# Changes to an antibody Fv modelled against a YprB ribonuclease H-like protein

The target was a YprB ribonuclease H-like domain-containing protein from Terriglobales, possibly a single domain of it.

Target sequence: MATLVVDTGQDIVGIYSVQSRCFRFYRDQSIARAIRRLQSAHEVITYNGKHYDLEKLGKFAGLSSALPLKGVHSDMRSICWSDRIWGMDLISTYKMHLGDCPTFPDTHEGSVECDCYMTFKLWQLWNETN

Starting Fv, numbered sequentially along each chain: VH: QVQLQQSGPGLVKPSGTLSLTCAVSGASISSKGIWSWVRQSPGRGLEWIGGILSSGSPLYSPSLKSRVTMSVDQPKNQFSLHLTSVTAADTAVYYCARYRKKDSYWGQGTLVTVSS VL: DIQLTQSPSSLSVSVGDRVTITCRASQAIGLSLAWYQQKPGKAPKLLLYAADKLQSGVPSRFSGSGSGTDFTLTISSLQPEDFATYYCQHGLLRVFFGGGTKVEIK

Structure prediction before any mutation:
């Protein structure tokens, strides 16, 4: 049963598997494989993916809607904040709960991997305390 | 019901190491929650020292990070605090605690005095 | 880092008085604020979590309000057992405490 953390960048998708503890990038034509992997997962974890990542992946798949998922979608933005509280980005939310962000390469790949890591750690904190 | 029982010496010499243990009953240390240490000194109120997720990843207060370690002993269902190079400023009541969103459980407290 | 500033630092009050204690966070924390009561020689006791949710067994005279940066604990009619020090607290792994408010008999 796969629990996957996903973040999207410019023409790349990063996926971290909670069970296997493996991170993988998907680019260009291989993004179609990422989409299939996400659609078969038991749980997909994002930060603000309800309004961003899943919409972007739906568009890539040729849909007029957000990417449909068979499993549960856990949006850590929605879990950490109420809808009435705006402007809470991932980095600020991570720092509040977990302290200093780790250093990743200043590249598109590094940014996506960093975001997956931060999203995973917020989910882990939530999963371990609720 | 989860209960936390503290043990360890209440008197530590300056420059020595403060060592406390928290024994957990009514739940496994591997169960969900954050296993934490907090201290309280006269006039300074409550101060967080550090916490460990059930996954075993510790995080420490920045002001104490260089001197503190926490560990888990799963066979004994216990977690421990070690604070090195103590001074009189480390004299406090030390509490262990288990935090979750909707509840917290606390040990009875241990007064640790740093004195010659 | 998040700083929690409580006011007042102490109160002298009588049984039956309405007590209001405030907690201000240095940045927005949503609803993620807890209130604790502590009596001398005892560990802190959770009163409220998530700003306004009453913990099991806590009398209904205790209530909380606020979101974002400004939070309030209210005791509608103080009872003799309510003389204590009250702390606001944010966080679960990284934990931040307010400086406390001592509620004393006058």
């Amino acid at each position: 049963m796969a629990t996957l953390v996903v973040d999207t960048g410019q023409d790349i998708v990063g996926i971290y598997s909670v069970q296997s503890r493996c991170f993988r990038f998907y680019r260009d034509q291989s993004i179609a494989r990422a989409i299939r992997r996400l659609q078969s997962a038991h749980e997909v974890i994002t930060y603000n993916g309800k309004h961003y990542d899943l919409e972007k992946l739906g568009k890539f798949a040729g849909l007029s809607s957000a990417l449909p998922l068979k499993g549960v979608h856990s949006d850590m933005r929605s879990i950490c904040w109420s809808d009435r509280i705006w402007g809470m980005d991932l980095i600020s939310t991570y720092k509040m709960h977990l302290g200093d962000c780790p250093t990743f390469p200043d590249t598109h790949e590094g940014s996506v991997e960093c975001d997956c890591y931060m999203t995973f750690k917020l989910w882990q904190l939530w999963n371990e305390t609720n | 019901q989860v209960q936390l029982q503290q043990s360890g010496p209440g008197l530590v010499k300056p420059s020595g190491t403060l060592s406390l243990t928290c024994a957990v009953s009514g739940a496994s240390i591997s169960s969900k929650g954050i296993w934490s240490w907090v201290r309280q000194s006269p006039g300074r109120g409550l101060e967080w020292i550090g916490g460990i997720l059930s996954s075993g990843s510790p995080l420490y207060s920045p002001s104490l990070k260089s001197r503190v370690t926490m560990s888990v002993d799963q066979p004994k269902n216990q977690f421990s605090l070690h604070l090195t190079s103590v001074t009189a400023a480390d004299t406090a009541v030390y509490y262990c605690a288990r935090y979750r969103k909707k509840d917290s459980y606390w040990g009875q407290g241990t007064l640790v005095t740093v004195s010659s | 880092d998040i700083q929690l500033t409580q006011s007042p630092s102490s109160l002298s009050v009588s049984v039956g008085d309405r007590v209001t204690i405030t907690c201000r966070a240095s940045q927005a924390i949503g609803l993620s604020l807890a209130w604790y009561q502590q009596k001398p020689g005892k560990a802190p006791k959770l009163l409220l979590y998530a700003a306004d949710k009453l913990q099991s067994g806590v009398p209904s005279r205790f209530s909380g309000s606020g979101s974002g940066t400004d939070f309030t604990l209210t005791i509608s009619s103080l009872q003799p057992e309510d003389f204590a020090t009250y702390y606001c607290q944010h966080g679960l792994l990284r934990v931040f405490f307010g400086g406390g408010t001592k509620v004393e008999i006058k």

However plausible they seem, all structures and binding effects described here were computed, not measured.

## CDR-L3 and neighbouring loops

The first mutant carried VL L92I, at a leucine that lay against target Thr129. The change was computed to be unfavorable, and the starting design remained the incumbent. The mutant could not be placed reliably on the target, so no contacts were available to explain the result.

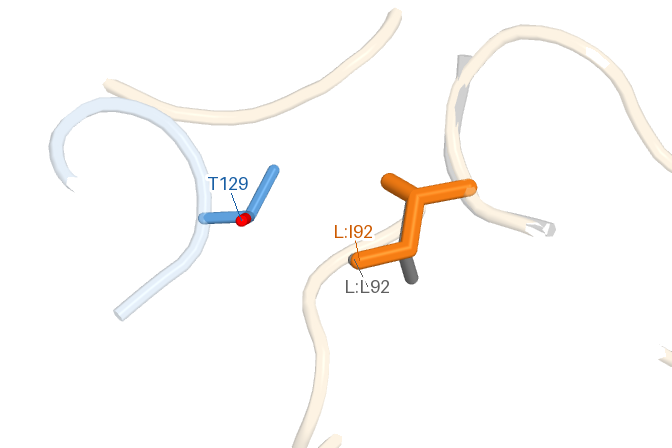
VL L92I near target Thr129, with the old side chain in gray, the new one in orange and target residues in blue. In every panel, a dashed line is a polar contact in that particular model; some don't hold up in repeat predictions, and the text doesn't count them.

VH L53M was paired with VL I29L. VH Leu53 had rested on target Leu125 and Glu128, and VL Ile29 on target Met96. The modelled interaction got stronger, and both changes entered the incumbent. VH Met53 kept the leucine's partners, VL Leu29 only grazed target Trp81 and Met96, and VH Ser55 gained a hydrogen bond to target Glu128. A flexible methionine may have let CDR-H2 settle against the helix, although the two changes were not separated.

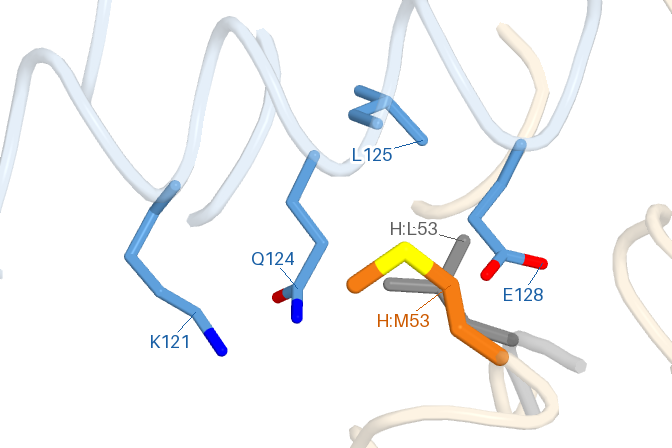
VH L53M with target Lys121, Gln124, Leu125 and Glu128.

Another mutant combined VH S57N with VL R94Y. VH Ser57 had no persistent target contact, whereas VL Arg94 hydrogen-bonded to the backbone of target Lys95 and Met96 and lay along His97, Leu98 and Gly99. The predicted effect was strongly negative, and neither change was kept. No dependable complex emerged. Arginine can donate hydrogen bonds to exposed carbonyls at a helix end, which made its loss the likelier, though unproven, cause.

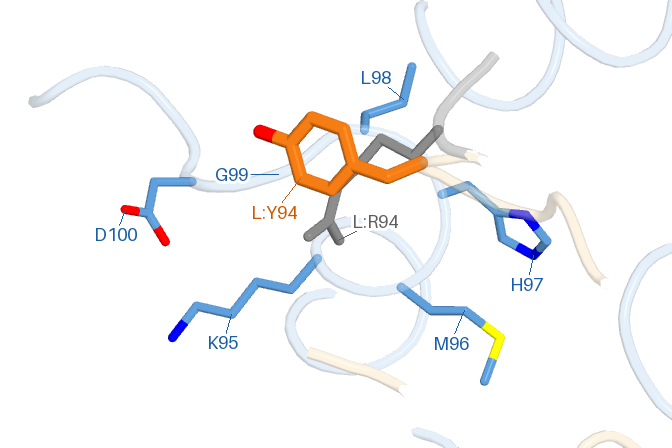
VL R94Y, overlaid on the earlier design's pose, with target Lys95 through Asp100.

## CDR-L1 and CDR-H3

VL S32Y replaced a serine that made no steady contact with the target. It was expected to enhance affinity and joined the incumbent. VL Tyr32 lay against target His97, probably because its ring spanned a gap that serine could not. The gain came despite lost contacts from VH Arg100 to target Thr129, VH Lys101 to target Asn130, and VL Arg94 to the backbone of target Met96.

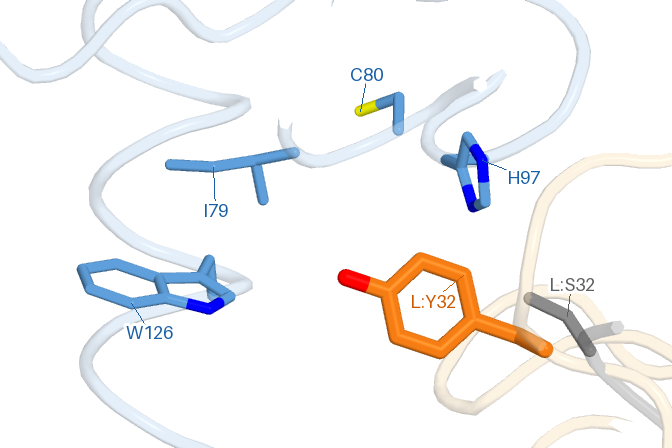
VL S32Y with target Ile79, Cys80, His97 and Trp126.

VH K101S and VL G30Y were introduced together. VH Lys101 shared a backbone hydrogen bond with target Thr129, while VL Gly30 only brushed target Cys80, Trp81 and Met96. The pair was predicted to boost binding and was carried forward. VH Ser101 kept the backbone bond and added hydrogen bonds to the Thr129 backbone and to Asn130, while VL Tyr30 covered target Cys80, Trp81, Ser82 and Ile85. VH Lys32 also bonded to the backbone of target Asn130, and VH Ile34 reached target Leu125. The small hydroxyl at the target's polar terminus, the ring on a largely nonpolar patch, or both could have been responsible.

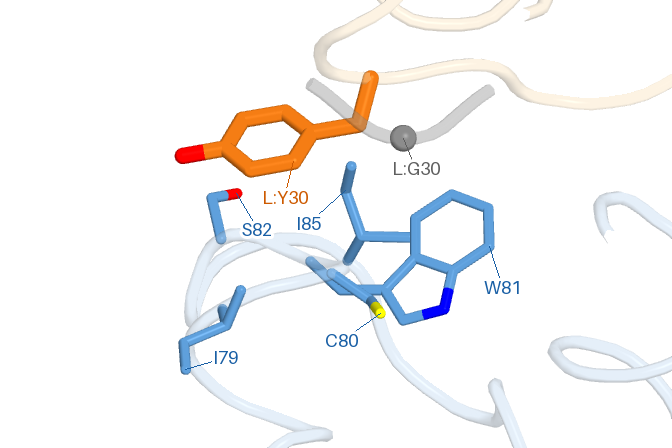
VL G30Y with target Ile79, Cys80, Trp81, Ser82 and Ile85.

VH S101V, at the serine bonded to target Thr129 and Asn130, accompanied VL F96N, at a phenylalanine marginally touching target Met96. The modelled interaction got weaker, so the incumbent stood. VH Val101 retained the backbone-to-backbone bond but otherwise only leaned on the serine's partners, and VL Asn96 had no stable contact. VH Lys32 lost its bond to target Asn130, and VL Arg94 its contact with target Leu98. The missing hydroxyl was a plausible cause, but removing the phenylalanine may also have disturbed CDR-L3.

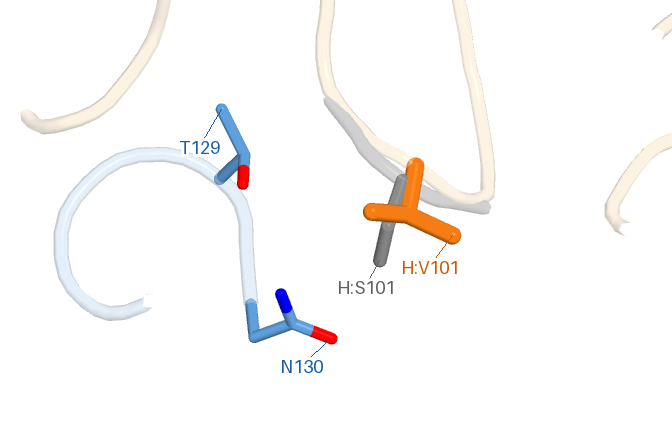
VH S101V with target Thr129 and Asn130.

## Around target Glu128 and Met96

VH S55R altered a serine that hydrogen-bonded to target Gln124 and Glu128. The predicted effect was neutral, and the serine was retained. VH Arg55 formed no lasting contact, even with an acidic residue nearby. The serine's bonds may therefore have been worth little, as is common where water competes for polar groups.

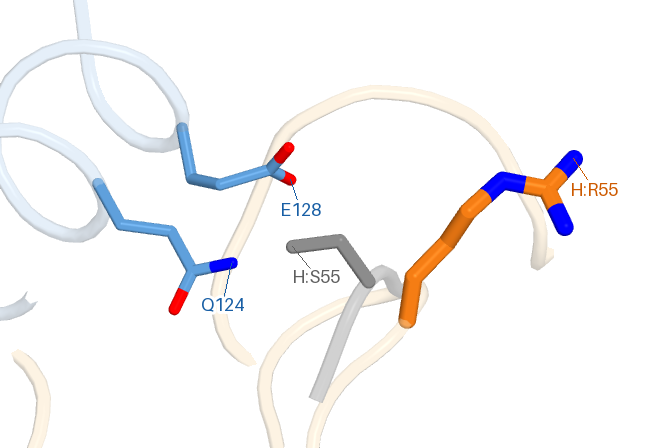
VH S55R with target Gln124 and Glu128.

In VL H90W, the original histidine lay against target Met96. This change was computed to be favorable and became part of the incumbent. VL Trp90 contacted both Met96 and His97 of the target, suggesting that the broader ring covered this helical surface more fully.

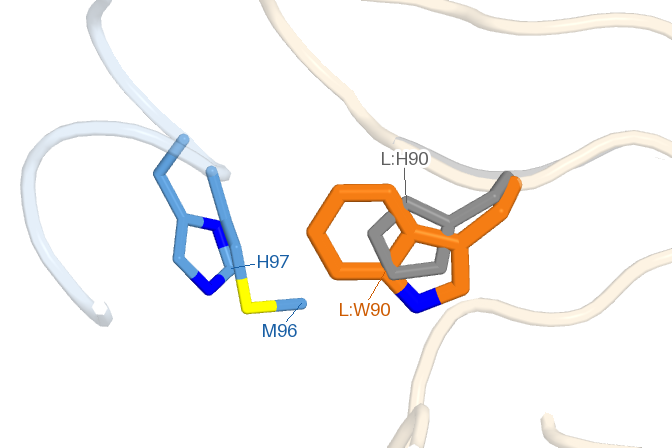
VL H90W with target Met96 and His97.

VH M53Y was combined with VL Y30S. VH Met53 had lain along target Gln124, Leu125 and Glu128, and VL Tyr30 across target Cys80, Trp81, Ser82 and Ile85. The mutant was expected to reduce affinity and was set aside. VH Tyr53 hydrogen-bonded to target Lys121 and Gln124 but left Leu125. VL Ser30 bonded to target His97 but gave up Ser82 and Ile85. VL Leu31 gained contact and a backbone bond with target Cys80, while VL Gln27 lost target Met96. The new hydrogen bonds apparently did not repay the lost nonpolar contact, though the cost could not be assigned to either site.

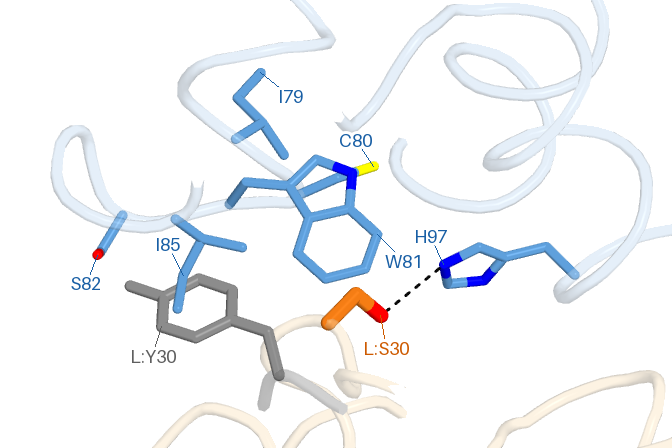
VL Y30S with target Ile79, Cys80, Trp81, Ser82, Ile85 and His97.

Threonines were placed at two sites by VH I34T and R100T. VH Ile34 had rested on target Leu125 and Thr129, and VH Arg100 had scarcely reached Thr129. The modelled interaction stayed about the same, as did the incumbent. Both threonines made only faint contact with those same partners, suggesting that neither original side chain contributed much.

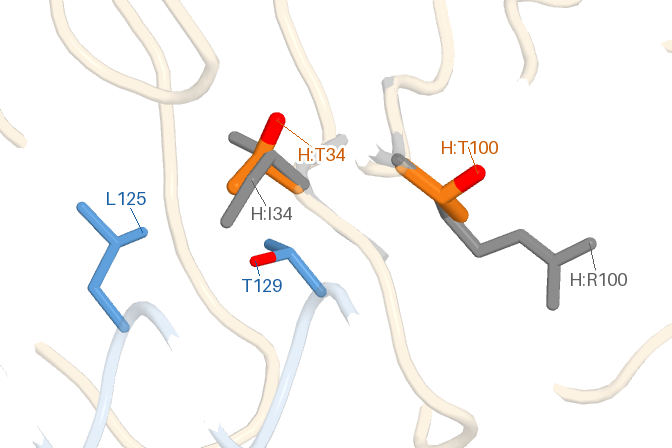
VH I34T and R100T with target Leu125 and Thr129.

VL W90M exchanged the tryptophan lying against target Met96 and His97. It was predicted to diminish binding sharply and was discarded. VL Met90 hardly touched either residue, and VL Tyr30 lost target Cys80 and Trp81, although VL Leu31 picked up Cys80. Hydrophobicity alone was evidently insufficient, and the rigid ring may also have helped position CDR-L1.

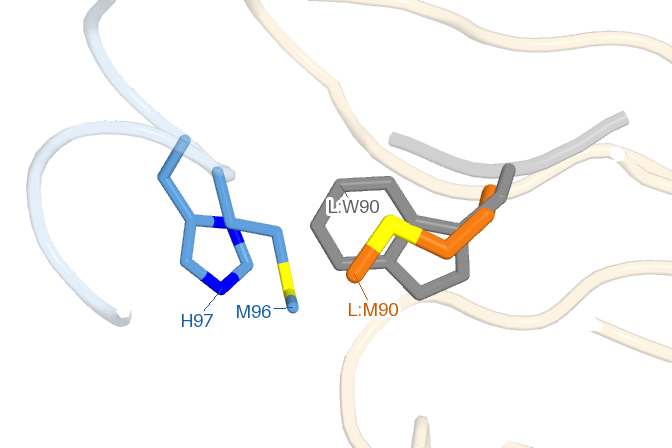
VL W90M with target Met96 and His97.

## The VL contact surface

VL Y30K and R94S replaced the tyrosine on the target's Cys80–Ile85 patch and the arginine that bonded to the backbone of target Lys95 and lay along His97–Gly99. The pair was computed to be highly unfavorable, and the incumbent was kept. The model gave no trustworthy binding arrangement. Lysine probably suited the nonpolar patch poorly, and serine lacked arginine's reach, but their effects could not be disentangled.

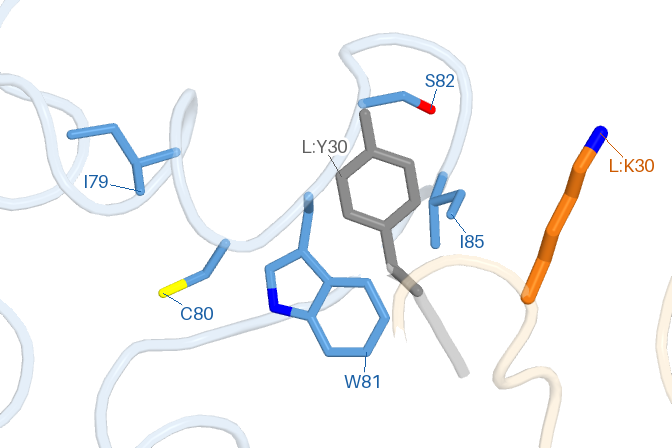
VL Y30K, overlaid on the earlier design's pose, with target Ile79, Cys80, Trp81, Ser82 and Ile85.

VL Y32H and L93H were tested as a pair. VL Tyr32 had contacted target His97, while VL Leu93 had skimmed target His97, Leu98 and Leu125. Affinity was expected to be essentially unchanged, and neither histidine was adopted. VL His32 only grazed target His97 and Trp126, but VL His93 settled against target Leu98, and VL Arg94 gained a backbone bond with target His97. A loss in one loop may have been offset in the other.

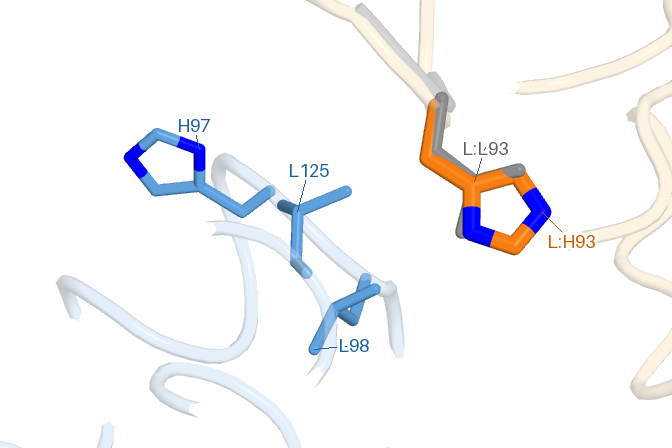
VL L93H with target His97, Leu98 and Leu125.

VL Y30G and W90H restored the starting residues in place of the rings covering the target's Cys80–Ile85 patch and its Met96 and His97. The predicted effect was negative, so both rings stayed. VL Gly30 merely brushed the target, and VL His90 reached only Met96. Contact between VH Arg100 and target Thr129 and a backbone bond between VL Leu31 and target Cys80 appeared but did not compensate. This agreed with the earlier preference for VL Trp90, without isolating the contribution of VL Tyr30.

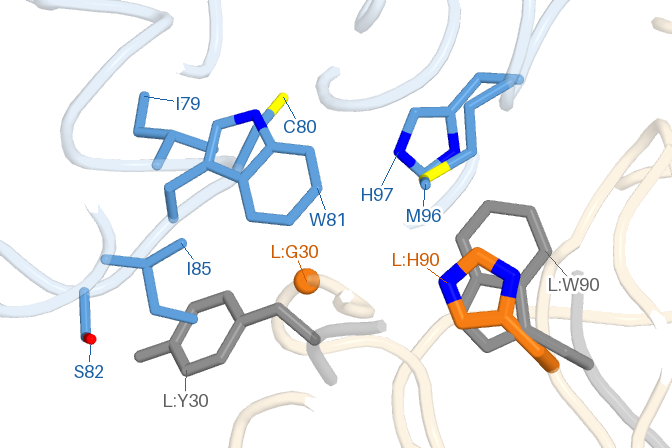
VL Y30G and W90H with target Ile79, Cys80, Trp81, Ser82, Ile85, Met96 and His97.

VL L92V shortened the leucine beside target Thr129. It was computed to be neutral and was not carried forward. VL Val92 kept that contact, and VL Leu93 came to rest on target Leu125. Because valine and isoleucine both branch near the backbone, branching alone could not explain the earlier result with L92I.

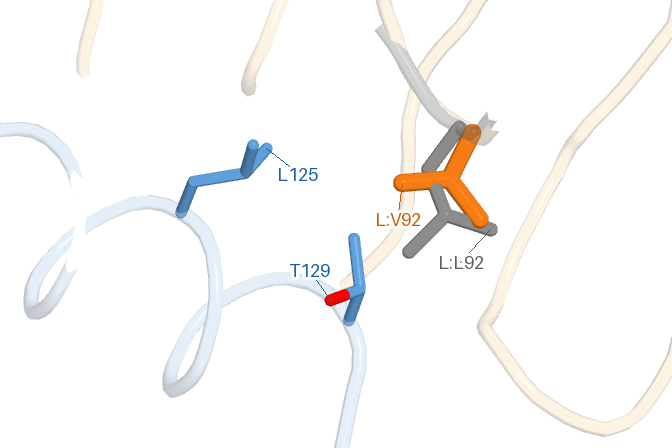
VL L92V with target Leu125 and Thr129.

## The assembled interface

The best design carried VH L53M and K101S with VL I29L, G30Y, S32Y and H90W. Its modelled interaction was much stronger than that of the starting Fv, and its interface was predicted with confidence.

Final Fv: VH: QVQLQQSGPGLVKPSGTLSLTCAVSGASISSKGIWSWVRQSPGRGLEWIGGIMSSGSPLYSPSLKSRVTMSVDQPKNQFSLHLTSVTAADTAVYYCARYRSKDSYWGQGTLVTVSS VL: DIQLTQSPSSLSVSVGDRVTITCRASQALYLYLAWYQQKPGKAPKLLLYAADKLQSGVPSRFSGSGSGTDFTLTISSLQPEDFATYYCQWGLLRVFFGGGTKVEIK

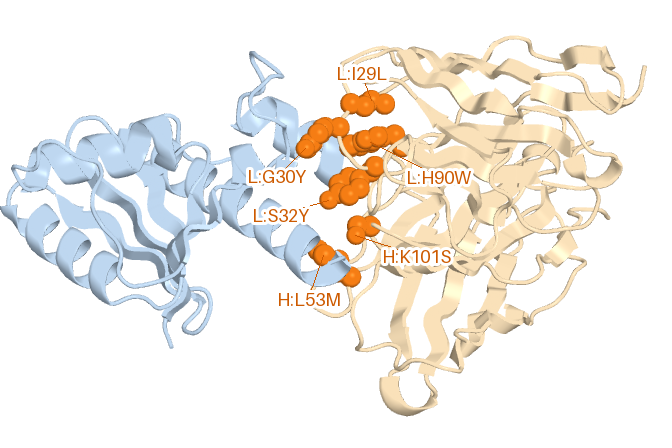
The whole final complex, with the target in pale blue, the binder in pale orange and side chains that differ from the start as orange spheres.

The predictions favored aromatic VL side chains on the target's helical surface. The clearest cases, each isolated by a single change, were tryptophan at VL 90 against target Met96 and His97, and tyrosine at VL 32 against His97. With support only from paired changes, they also favored tyrosine at VL 30 over the target's Cys80–Ile85 patch and arginine at VL 94 beside the backbone of target Lys95.

On the target's C-terminal helix and tail, the favored design placed a flexible nonpolar residue at VH 53 against Leu125 and a small hydrogen-bonding residue at VH 101 beside Thr129 and Asn130, again on paired evidence. VH Lys32, Gly33 and Ser54 supplied further hydrogen bonds there but were never varied. VH 34, 55 and 100 tolerated the changes tried, and VL 92 accepted leucine or valine. The predictions argued against isoleucine at VL 92, methionine at VL 90, replacing VL Arg94, and trading broad nonpolar contact for extra hydrogen bonds.